The target was a winged helix-turn-helix transcriptional regulator from an Ignavibacteria bacterium, possibly one domain of the full protein. Its site was a largely helical surface, formed by residues near the start of the chain together with a later helix and its adjoining loop.

Target sequence: MLKKQADIFKSLSDPNRIRILKMLQMKSMCVCEITEILGLAASTVSQHLTVLKKAGFIVDSKNGKWIDYSLNMNSGVPEIASLMTALHYMLEGDAQIKKDKLKLAKVNRLEIVKKSDR

The starting design was a 91-residue minibinder that met the site with its second and third helices: NSEEDDEEVEKEFEEVQRLYEEVIEESEKNPEPYKEEVIALKFLYAFYKGVYKKYMESGEGEEKEELLELVKAAGEVLLILIKAVLKSAKQ

This is the structural model for those sequences.
């Protein structure tokens, strides 16, 4: 129990993982969309998503050929519920979070793939 | 070593406590903009204080090592969240 609780809190000890959770409050996203907004390597973003999924903050699902990530609204773990509630209300005025949300409104996974295909 | 860990944990607790009290003081001056943030922080801070107390009361062993991991992680998260609230209050 203490180890699981520690892992939960450790998963939020990175500003980029907090940014991911704040974006997922808005909509489900694939790795490419998250990568586009964060400006990090895809492998780094995938590692962040693995950490958040293992801790219980996010779930994935298959959507056609895509893997979509979304907030885990049914975790049943009190620590997850408490932290997600805190994050729901917090950081709404943060300059980086505001920038991320503006970019999110314009991101399109199909256009991202189209650019790399030519 | 346990003495270095205790000192590190105490130092972080004092910093979290100081910043938390600053948030509470600011929220008493102007409560409405921070109502939900302060409610969430009070809950998280109460949890953190409980873990800190258990850690400091704990004898050497596996439980203390687990409490150390937890209290450090919770403190780091609280510092991030409290600093974000204080930054918003100054704008």
């Amino acid at each position: 129990m203490l180890k699981k609780q520690a892992d939960i809190f450790k998963s939020l000890s990175d500003p980029n993982r907090i940014r991911i959770l704040k974006m997922l409050q808005m909509k489900s996203m694939c790795v490419c969309e998250i990568t586009e907004i964060l400006g990090l390597a895809a492998s780094t973003v995938s590692q962040h998503l693995t950490v958040l999924k293992k801790a219980g903050f996010i779930v994935d699902s298959k959507n056609g050929k895509w893997i979509d990530y979304s907030l885990n609204m049914n975790s049943g773990v009190p620590e997850i519920a408490s932290l997600m509630t805190a994050l729901h209300y917090m950081l709404e005025g943060d300059a980086q979070i505001k920038k991320d949300k503006l970019k999110l409104a314009k991101v399109n996974r199909l256009e991202i793939v189209k650019k790399s295909d030519r | 070593n346990s003495e270095e860990d205790d000192e590190e944990v105490e130092k972080e607790f004092e910093e979290v406590q100081r910043l938390y009290e600053e948030v509470i003081e600011e929220s008493e001056k102007n409560p409405e903009p921070y109502k939900e943030e302060v409610i969430a922080l009070k809950f998280l801070y109460a949890f953190y204080k409980g873990v800190y107390k258990k850690y400091m009361e704990s004898g050497e062993g596996e439980e203390k090592e687990e409490l150390l991991e937890l209290v450090k992680a919770a403190g780091e998260v609280l510092l991030i969240l409290i600093k974000a609230v204080l930054k918003s209050a100054k704008q």

All structures and binding outcomes here were estimated by computation, and none was measured. Each candidate carried replacements in the binder and was compared with the running best, initially the starting design.

## Candidate 1: along the third helix

A73Q, A74G and L81F replaced two alanines lying against target Phe9 and a leucine touching target Met90. The model indicated a much weaker interface. No reliable pose emerged, so the loss could not be traced to any one replacement.

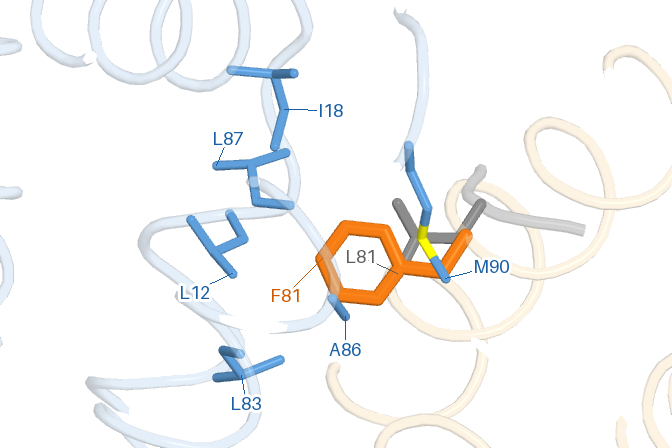
L81F near target Leu83, Ala86, Leu87 and Met90, with the old side chain gray, the new one orange and target residues blue. Throughout, dashed lines are the polar contacts of just the one model drawn; the text counts only contacts that most of the models share.

## Candidate 2: positions 33 and 81

P33K replaced a proline without steady target contact, and L81F again replaced the leucine on target Met90. The pair was classed as affinity-enhancing in the prediction and became the running best. Lys33 stayed clear of the interface, while Phe81 reached target Leu83, Ala86 and Leu87 as well as Met90. The larger ring probably covered this hydrophobic patch more fully, which also cast suspicion on the alanine replacements in candidate 1.

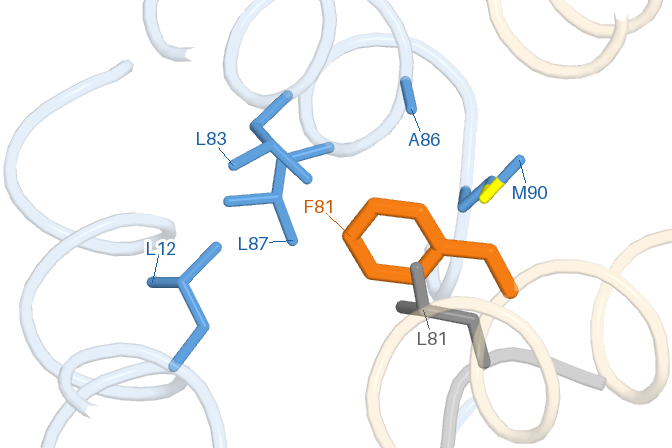
L81F among target Leu12, Leu83, Ala86, Leu87 and Met90.

## Candidate 3: aromatics at 73 and 74

E63D shortened a glutamate that grazed target Leu2, while A73W and A74F replaced the alanines on target Phe9. The resulting binder was predicted to grip far less firmly than the running best. Its placement was uncertain, but two large rings plausibly could not fit where methyl groups had sat.

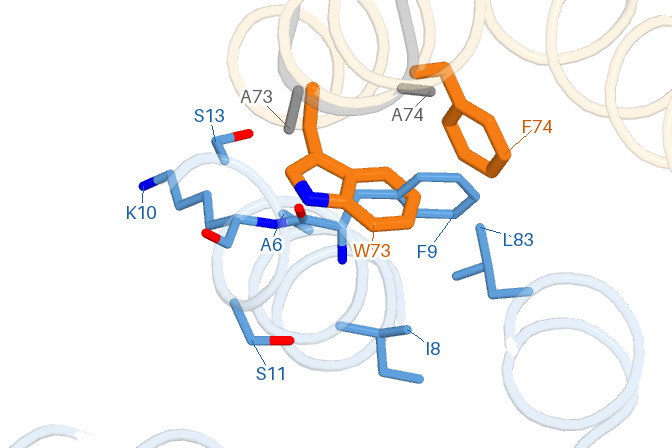
A73W and A74F laid onto the earlier design's pose, near target Ala6, Phe9 and Lys10.

## Candidate 4: positions 47, 60 and 84

F47Y, E60D and A84S altered a ring on target Phe9, a loop residue away from the interface and an alanine on target Leu91. The model showed a much stronger interface, and all three were carried forward. Tyr47 still touched Phe9 and added a hydrogen bond to target Glu79, while Ser84 bonded to the Leu91 backbone. Asp60 made no steady contact. The two hydroxyls probably helped by adding polar partners with little bulk, though their contributions were not separated.

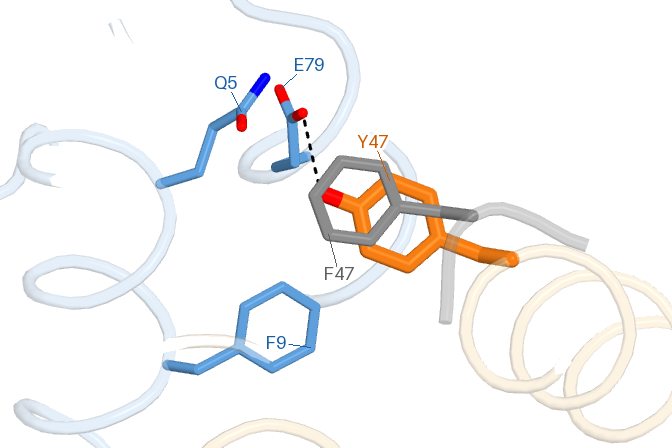
F47Y with target Gln5, Phe9 and Glu79.

## Candidate 5: both contact helices

E37I and E66R removed glutamates touching target Tyr89 and Met90, and target Leu2, respectively. F81L removed the ring on the hydrophobic patch, and S84K the serine bonded to target Leu91. The set was predicted to be strongly affinity-reducing. With no trustworthy pose, poorer coverage at 81 and crowding at 84 were only possible causes.

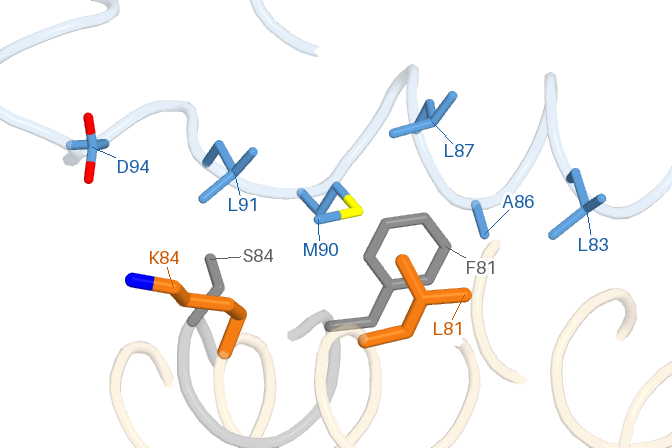
F81L and S84K near target Ala86, Leu87, Met90 and Leu91.

## Candidate 6: two rings on the second helix

F43H changed the ring against target Ser82, and Y47F removed the hydroxyl bonded to target Glu79. This binder was expected to hold about as firmly as the running best, which was retained. His43 made no steady contact, and Phe47 touched only target Phe9. Neither the Ser82 contact nor the Glu79 bond therefore seemed essential.

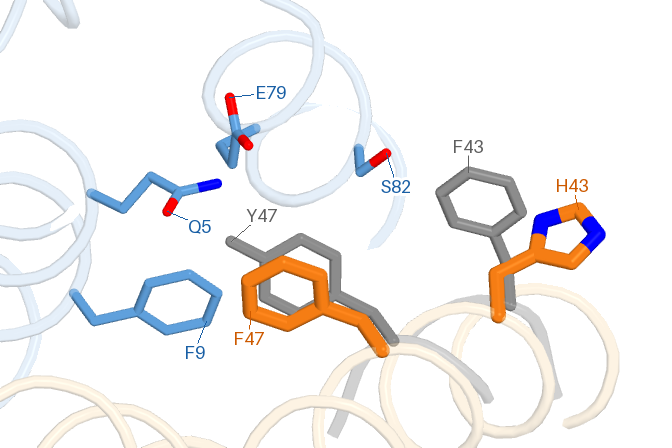
Y47F and F43H with target Phe9, Glu79 and Ser82.

## Candidate 7: positions 43, 44 and 77

F43L, L44I and V77S replaced residues touching target Ser82, Leu83, and Phe9 with Leu12, respectively. The modelled interface weakened greatly, and no dependable pose was found. A polar serine plausibly suited the greasy surroundings of position 77 poorly, although it was not tested alone.

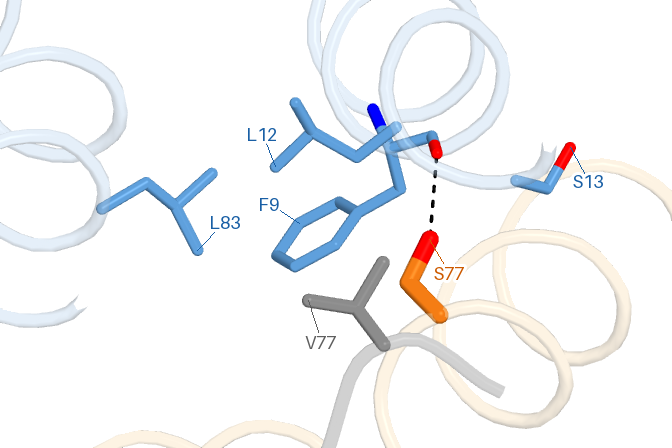
V77S beside target Phe9, Leu12, Ser13 and Leu83.

## Candidate 8: across the interface

F43H, E66Y, A74Y and S84D changed residues facing target Ser82, Leu2, Phe9 and Leu91, in that order. The prediction was a large fall in affinity. His43 bonded to Ser82, Asp84 kept the backbone bond and Tyr74 still met Phe9, but Tyr66 only brushed Leu2. Binder Leu44 lost target Leu83, and binder Tyr47 lost its packing against Phe9 and Glu79, suggesting that added bulk had displaced the second helix.

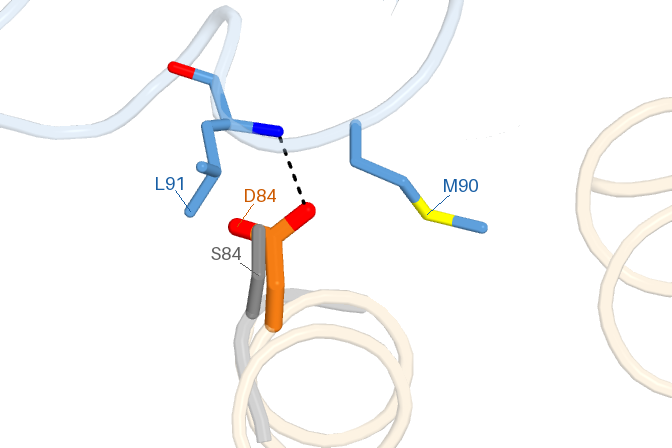
S84D beside target Met90 and Leu91.

## Candidate 9: three rings and a glutamate

F43N, Y47R and F81L removed the rings touching target Ser82, Phe9 and the Met90 patch, while E76A removed a hydrogen bond to target Ser13. The binder was predicted to grip less firmly. Arg47 formed a salt bridge with target Glu79 and bonded to target Gln5, but left Phe9. Leu81 kept only Met90, and Asn43 and Ala76 had no steady partners. The new polar contacts apparently did not repay these losses.

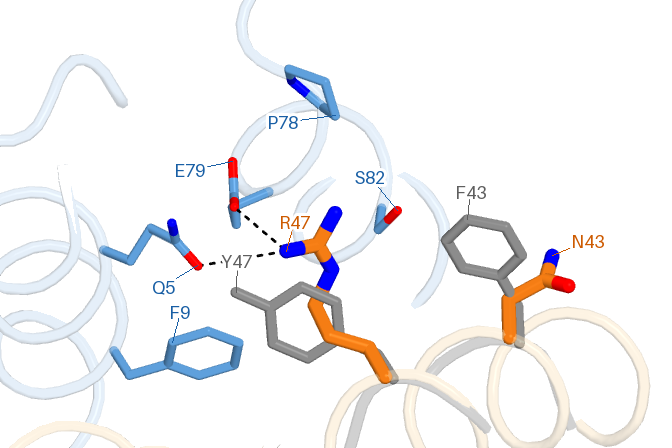
Y47R and F43N near target Gln5, Phe9, Glu79 and Ser82.

## Candidate 10: positions 41, 54, 84 and 86

L41F and S84V replaced residues on target Met90 and Leu91, while K54R and L86I changed two without steady contacts. The model pointed to a much weaker interface. Phe41 stayed on Met90, Arg54 skimmed target Leu2 and Ile86 remained free. Val84 touched Met90 and Leu91 but could not form the backbone bond, and binder Glu76 lost its bond to target Ser13. The larger side chains may have shifted the fit.

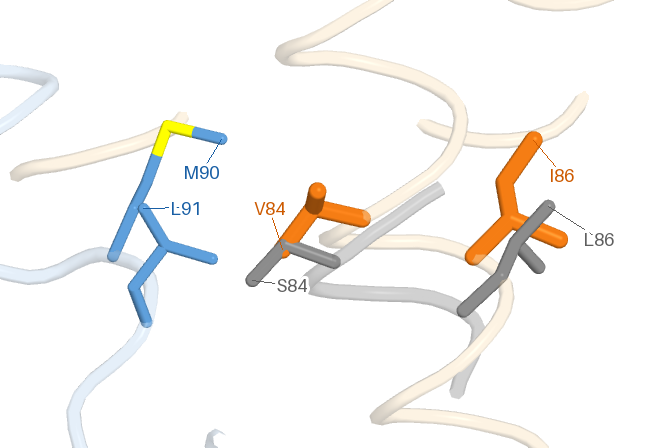
S84V and L86I, with target Met90 and Leu91.

## Candidate 11: aliphatics at 74 and 84

A74V and S84L enlarged the small residues against target Phe9 and Leu91. The pair was computed to reduce affinity sharply. Both kept their partners, but the backbone bond vanished, and the binder's Glu37, Ala73 and Phe81 lost target Tyr89, Lys10 and Ala86, respectively. Extra volume at close approaches probably disturbed the neighbouring contacts.

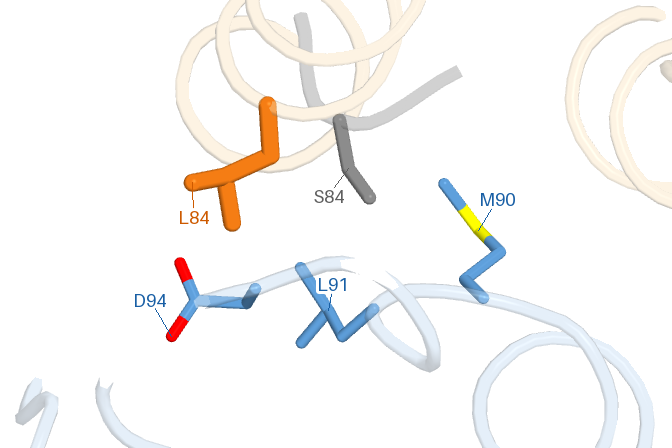
S84L near target Met90, Leu91 and Asp94.

## Candidate 12: positions 43 and 84

F43L replaced the ring on target Ser82, and S84F the serine bonded to target Leu91. The predicted grip was far looser. Leu43 lost Ser82, while Phe84 spread across target Met90, Leu91 and Asp94 without a hydrogen bond. Since losing Ser82 had been tolerated in candidate 6, the bulky ring at 84 was the likelier cause.

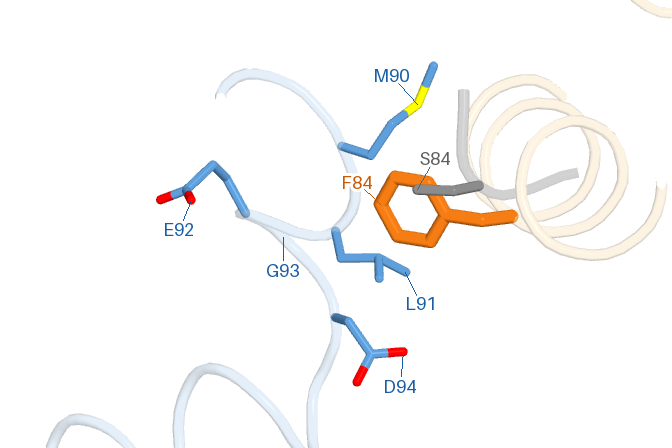
S84F beside the target stretch from Met90 to Asp94.

## Candidate 13: charges, proline and glycine

E37R and A40E changed residues facing target Tyr89, Met90 and Ala86, while L67P and A73G changed those on target Leu2, Phe9 and Lys10. The interface was greatly weakened in the model, which could not place the binder reliably. Proline and glycine both tend to destabilize helices, and a charge at 40 may have been hard to bury.

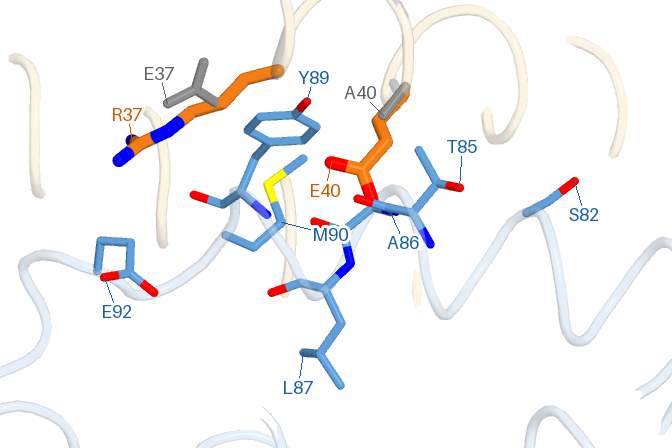
A40E and E37R laid onto the earlier design's pose, near target Ala86, Tyr89 and Met90.

## Candidate 14: positions 41, 63 and 70

L41F and E63P replaced a leucine on target Met90 and a glutamate grazing target Leu2. L70V shortened the leucine on target Gln5, Ala6 and Phe9. The combination was predicted to lower affinity greatly. Phe41 kept Met90, Pro63 had no steady contact, and binder Tyr47 lost its bond to target Glu79. Val70 touched Leu2, Gln5 and Ala6 but fell short of Phe9, possibly leaving that ring poorly enclosed.

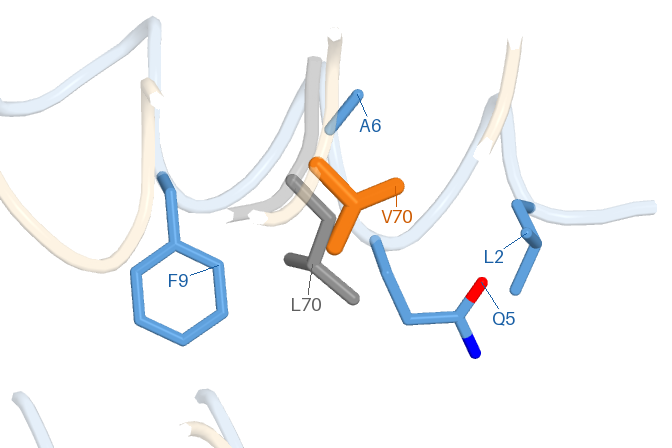
L70V with target Leu2, Gln5, Ala6 and Phe9.

## Candidate 15: two glutamates

E66D shortened the side chain on target Leu2, and E76L replaced the one bonded to target Ser13. The binder was expected to hold much less firmly. Asp66 still touched Leu2, whereas Leu76 hardly reached Ser13. The missing hydrogen bond was a plausible cause, consistent with candidate 9, though aspartate also favors helices less than glutamate does.

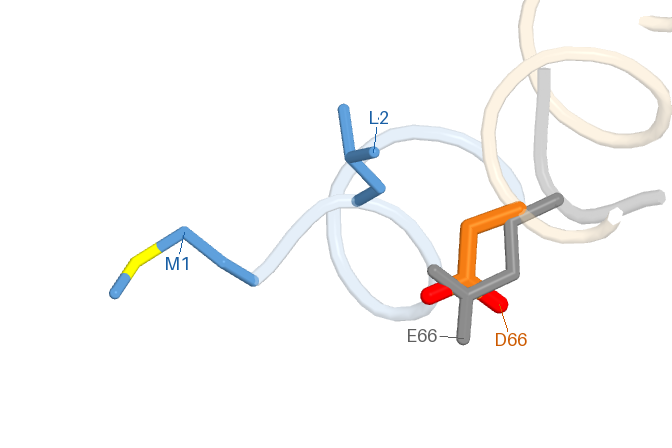
E66D near target Met1 and Leu2.

## Candidate 16: all three helices

I24M and K54R changed residues without steady contacts, while F43Y and V85I changed those on target Ser82 and Met90. The model indicated a stronger interface, and this became the running best. Ile85 stayed on Met90, Arg54 just reached target Leu2, and Met24 and Tyr43 made no steady contact. Binder Leu41 largely withdrew from Met90. These contacts did not explain the gain.

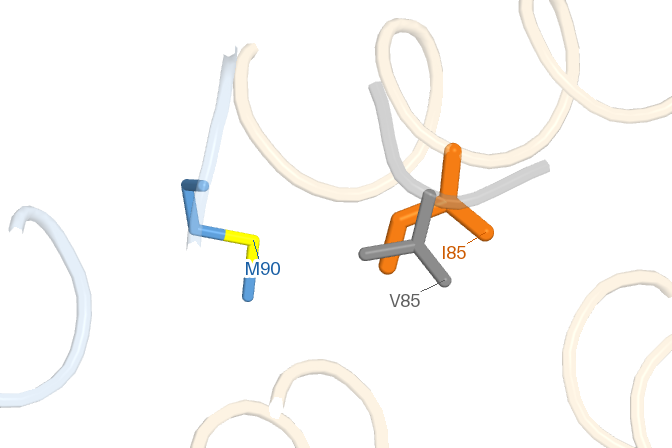
V85I against target Met90.

## Candidate 17: positions 41 and 84

L41F replaced a leucine now only skimming target Met90. S84A replaced the serine, which still touched target Leu91 but no longer showed the backbone bond. The pair was classed as affinity-reducing by the model. Both contacts persisted, although binder Ala73 lost target Lys10. The cause was unclear, but every candidate carrying Phe41 had fared worse.

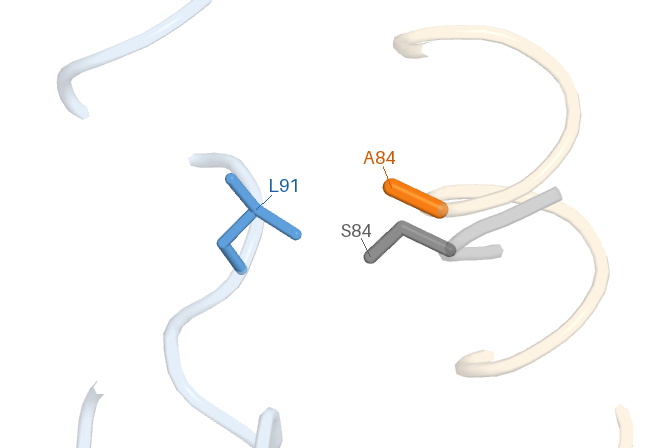
S84A against target Leu91.

## Candidate 18: three acids and a leucine

E37D, L44F and E66Q changed residues on target Tyr89 and Met90, Leu83, and Leu2, respectively. E69D shortened the salt-bridge partner of target Lys10. The binder was predicted to grip less firmly. Asp37 traded Tyr89 for a bond to the target Leu91 backbone, Phe44 added target Ala86, and Gln66 kept Leu2. However, Asp69 lost the salt bridge, probably through insufficient reach, and binder Tyr47 left target Glu79 for Gln5.

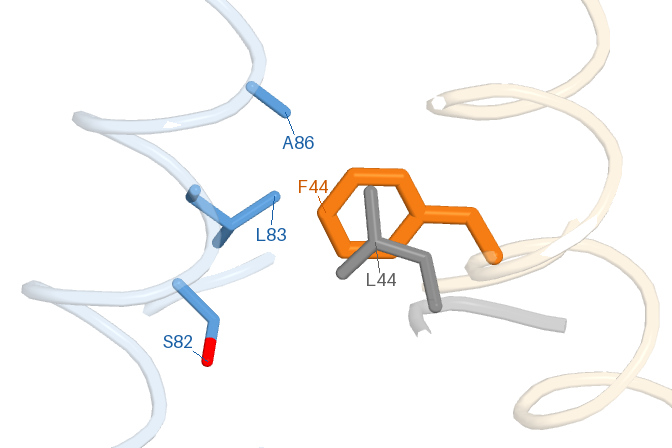
L44F with target Ser82, Leu83 and Ala86.

## What the predictions favored

The overall best was candidate 16, which carried I24M, P33K, F43Y, F47Y, K54R, E60D, L81F, A84S and V85I. It had a confidently modelled interface and was predicted to bind far better than the starting design.

Final sequence: NSEEDDEEVEKEFEEVQRLYEEVMEESEKNPEKYKEEVIALKYLYAYYKGVYKRYMESGDGEEKEELLELVKAAGEVLLIFIKSILKSAKQ

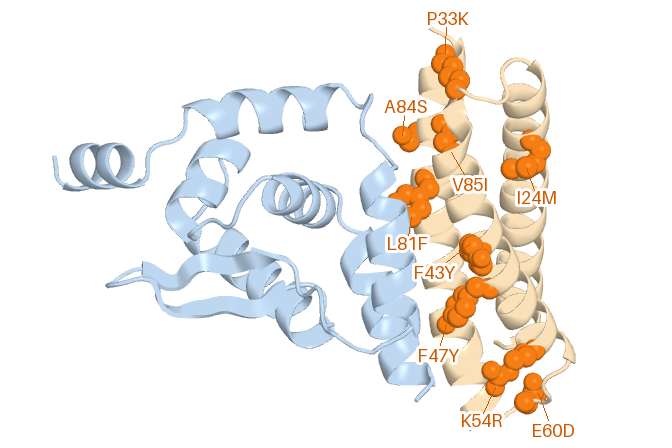
The final complex, with the target pale blue, the binder pale orange and side chains that differ from the start as orange spheres.

The predictions favored a close hydrophobic enclosure of target Phe9, made by an aromatic ring at binder position 47, Leu70, Val77 and alanines at 73 and 74. Around target Leu83 to Met90, they favored the broad ring of binder Phe81, supported by Ala40, Leu44 and Ile85. A small residue, preferably serine, suited position 84 beside target Leu91. Long glutamates at binder positions 69 and 76 reached target Lys10 and Ser13, while position 43 needed no steady contact.

Since replacements always came in groups, these preferences were inferences. The predictions argued against bulk at 73, 74 and 84, phenylalanine at 41, proline or glycine within the third helix, and giving up hydrophobic coverage for polar contacts.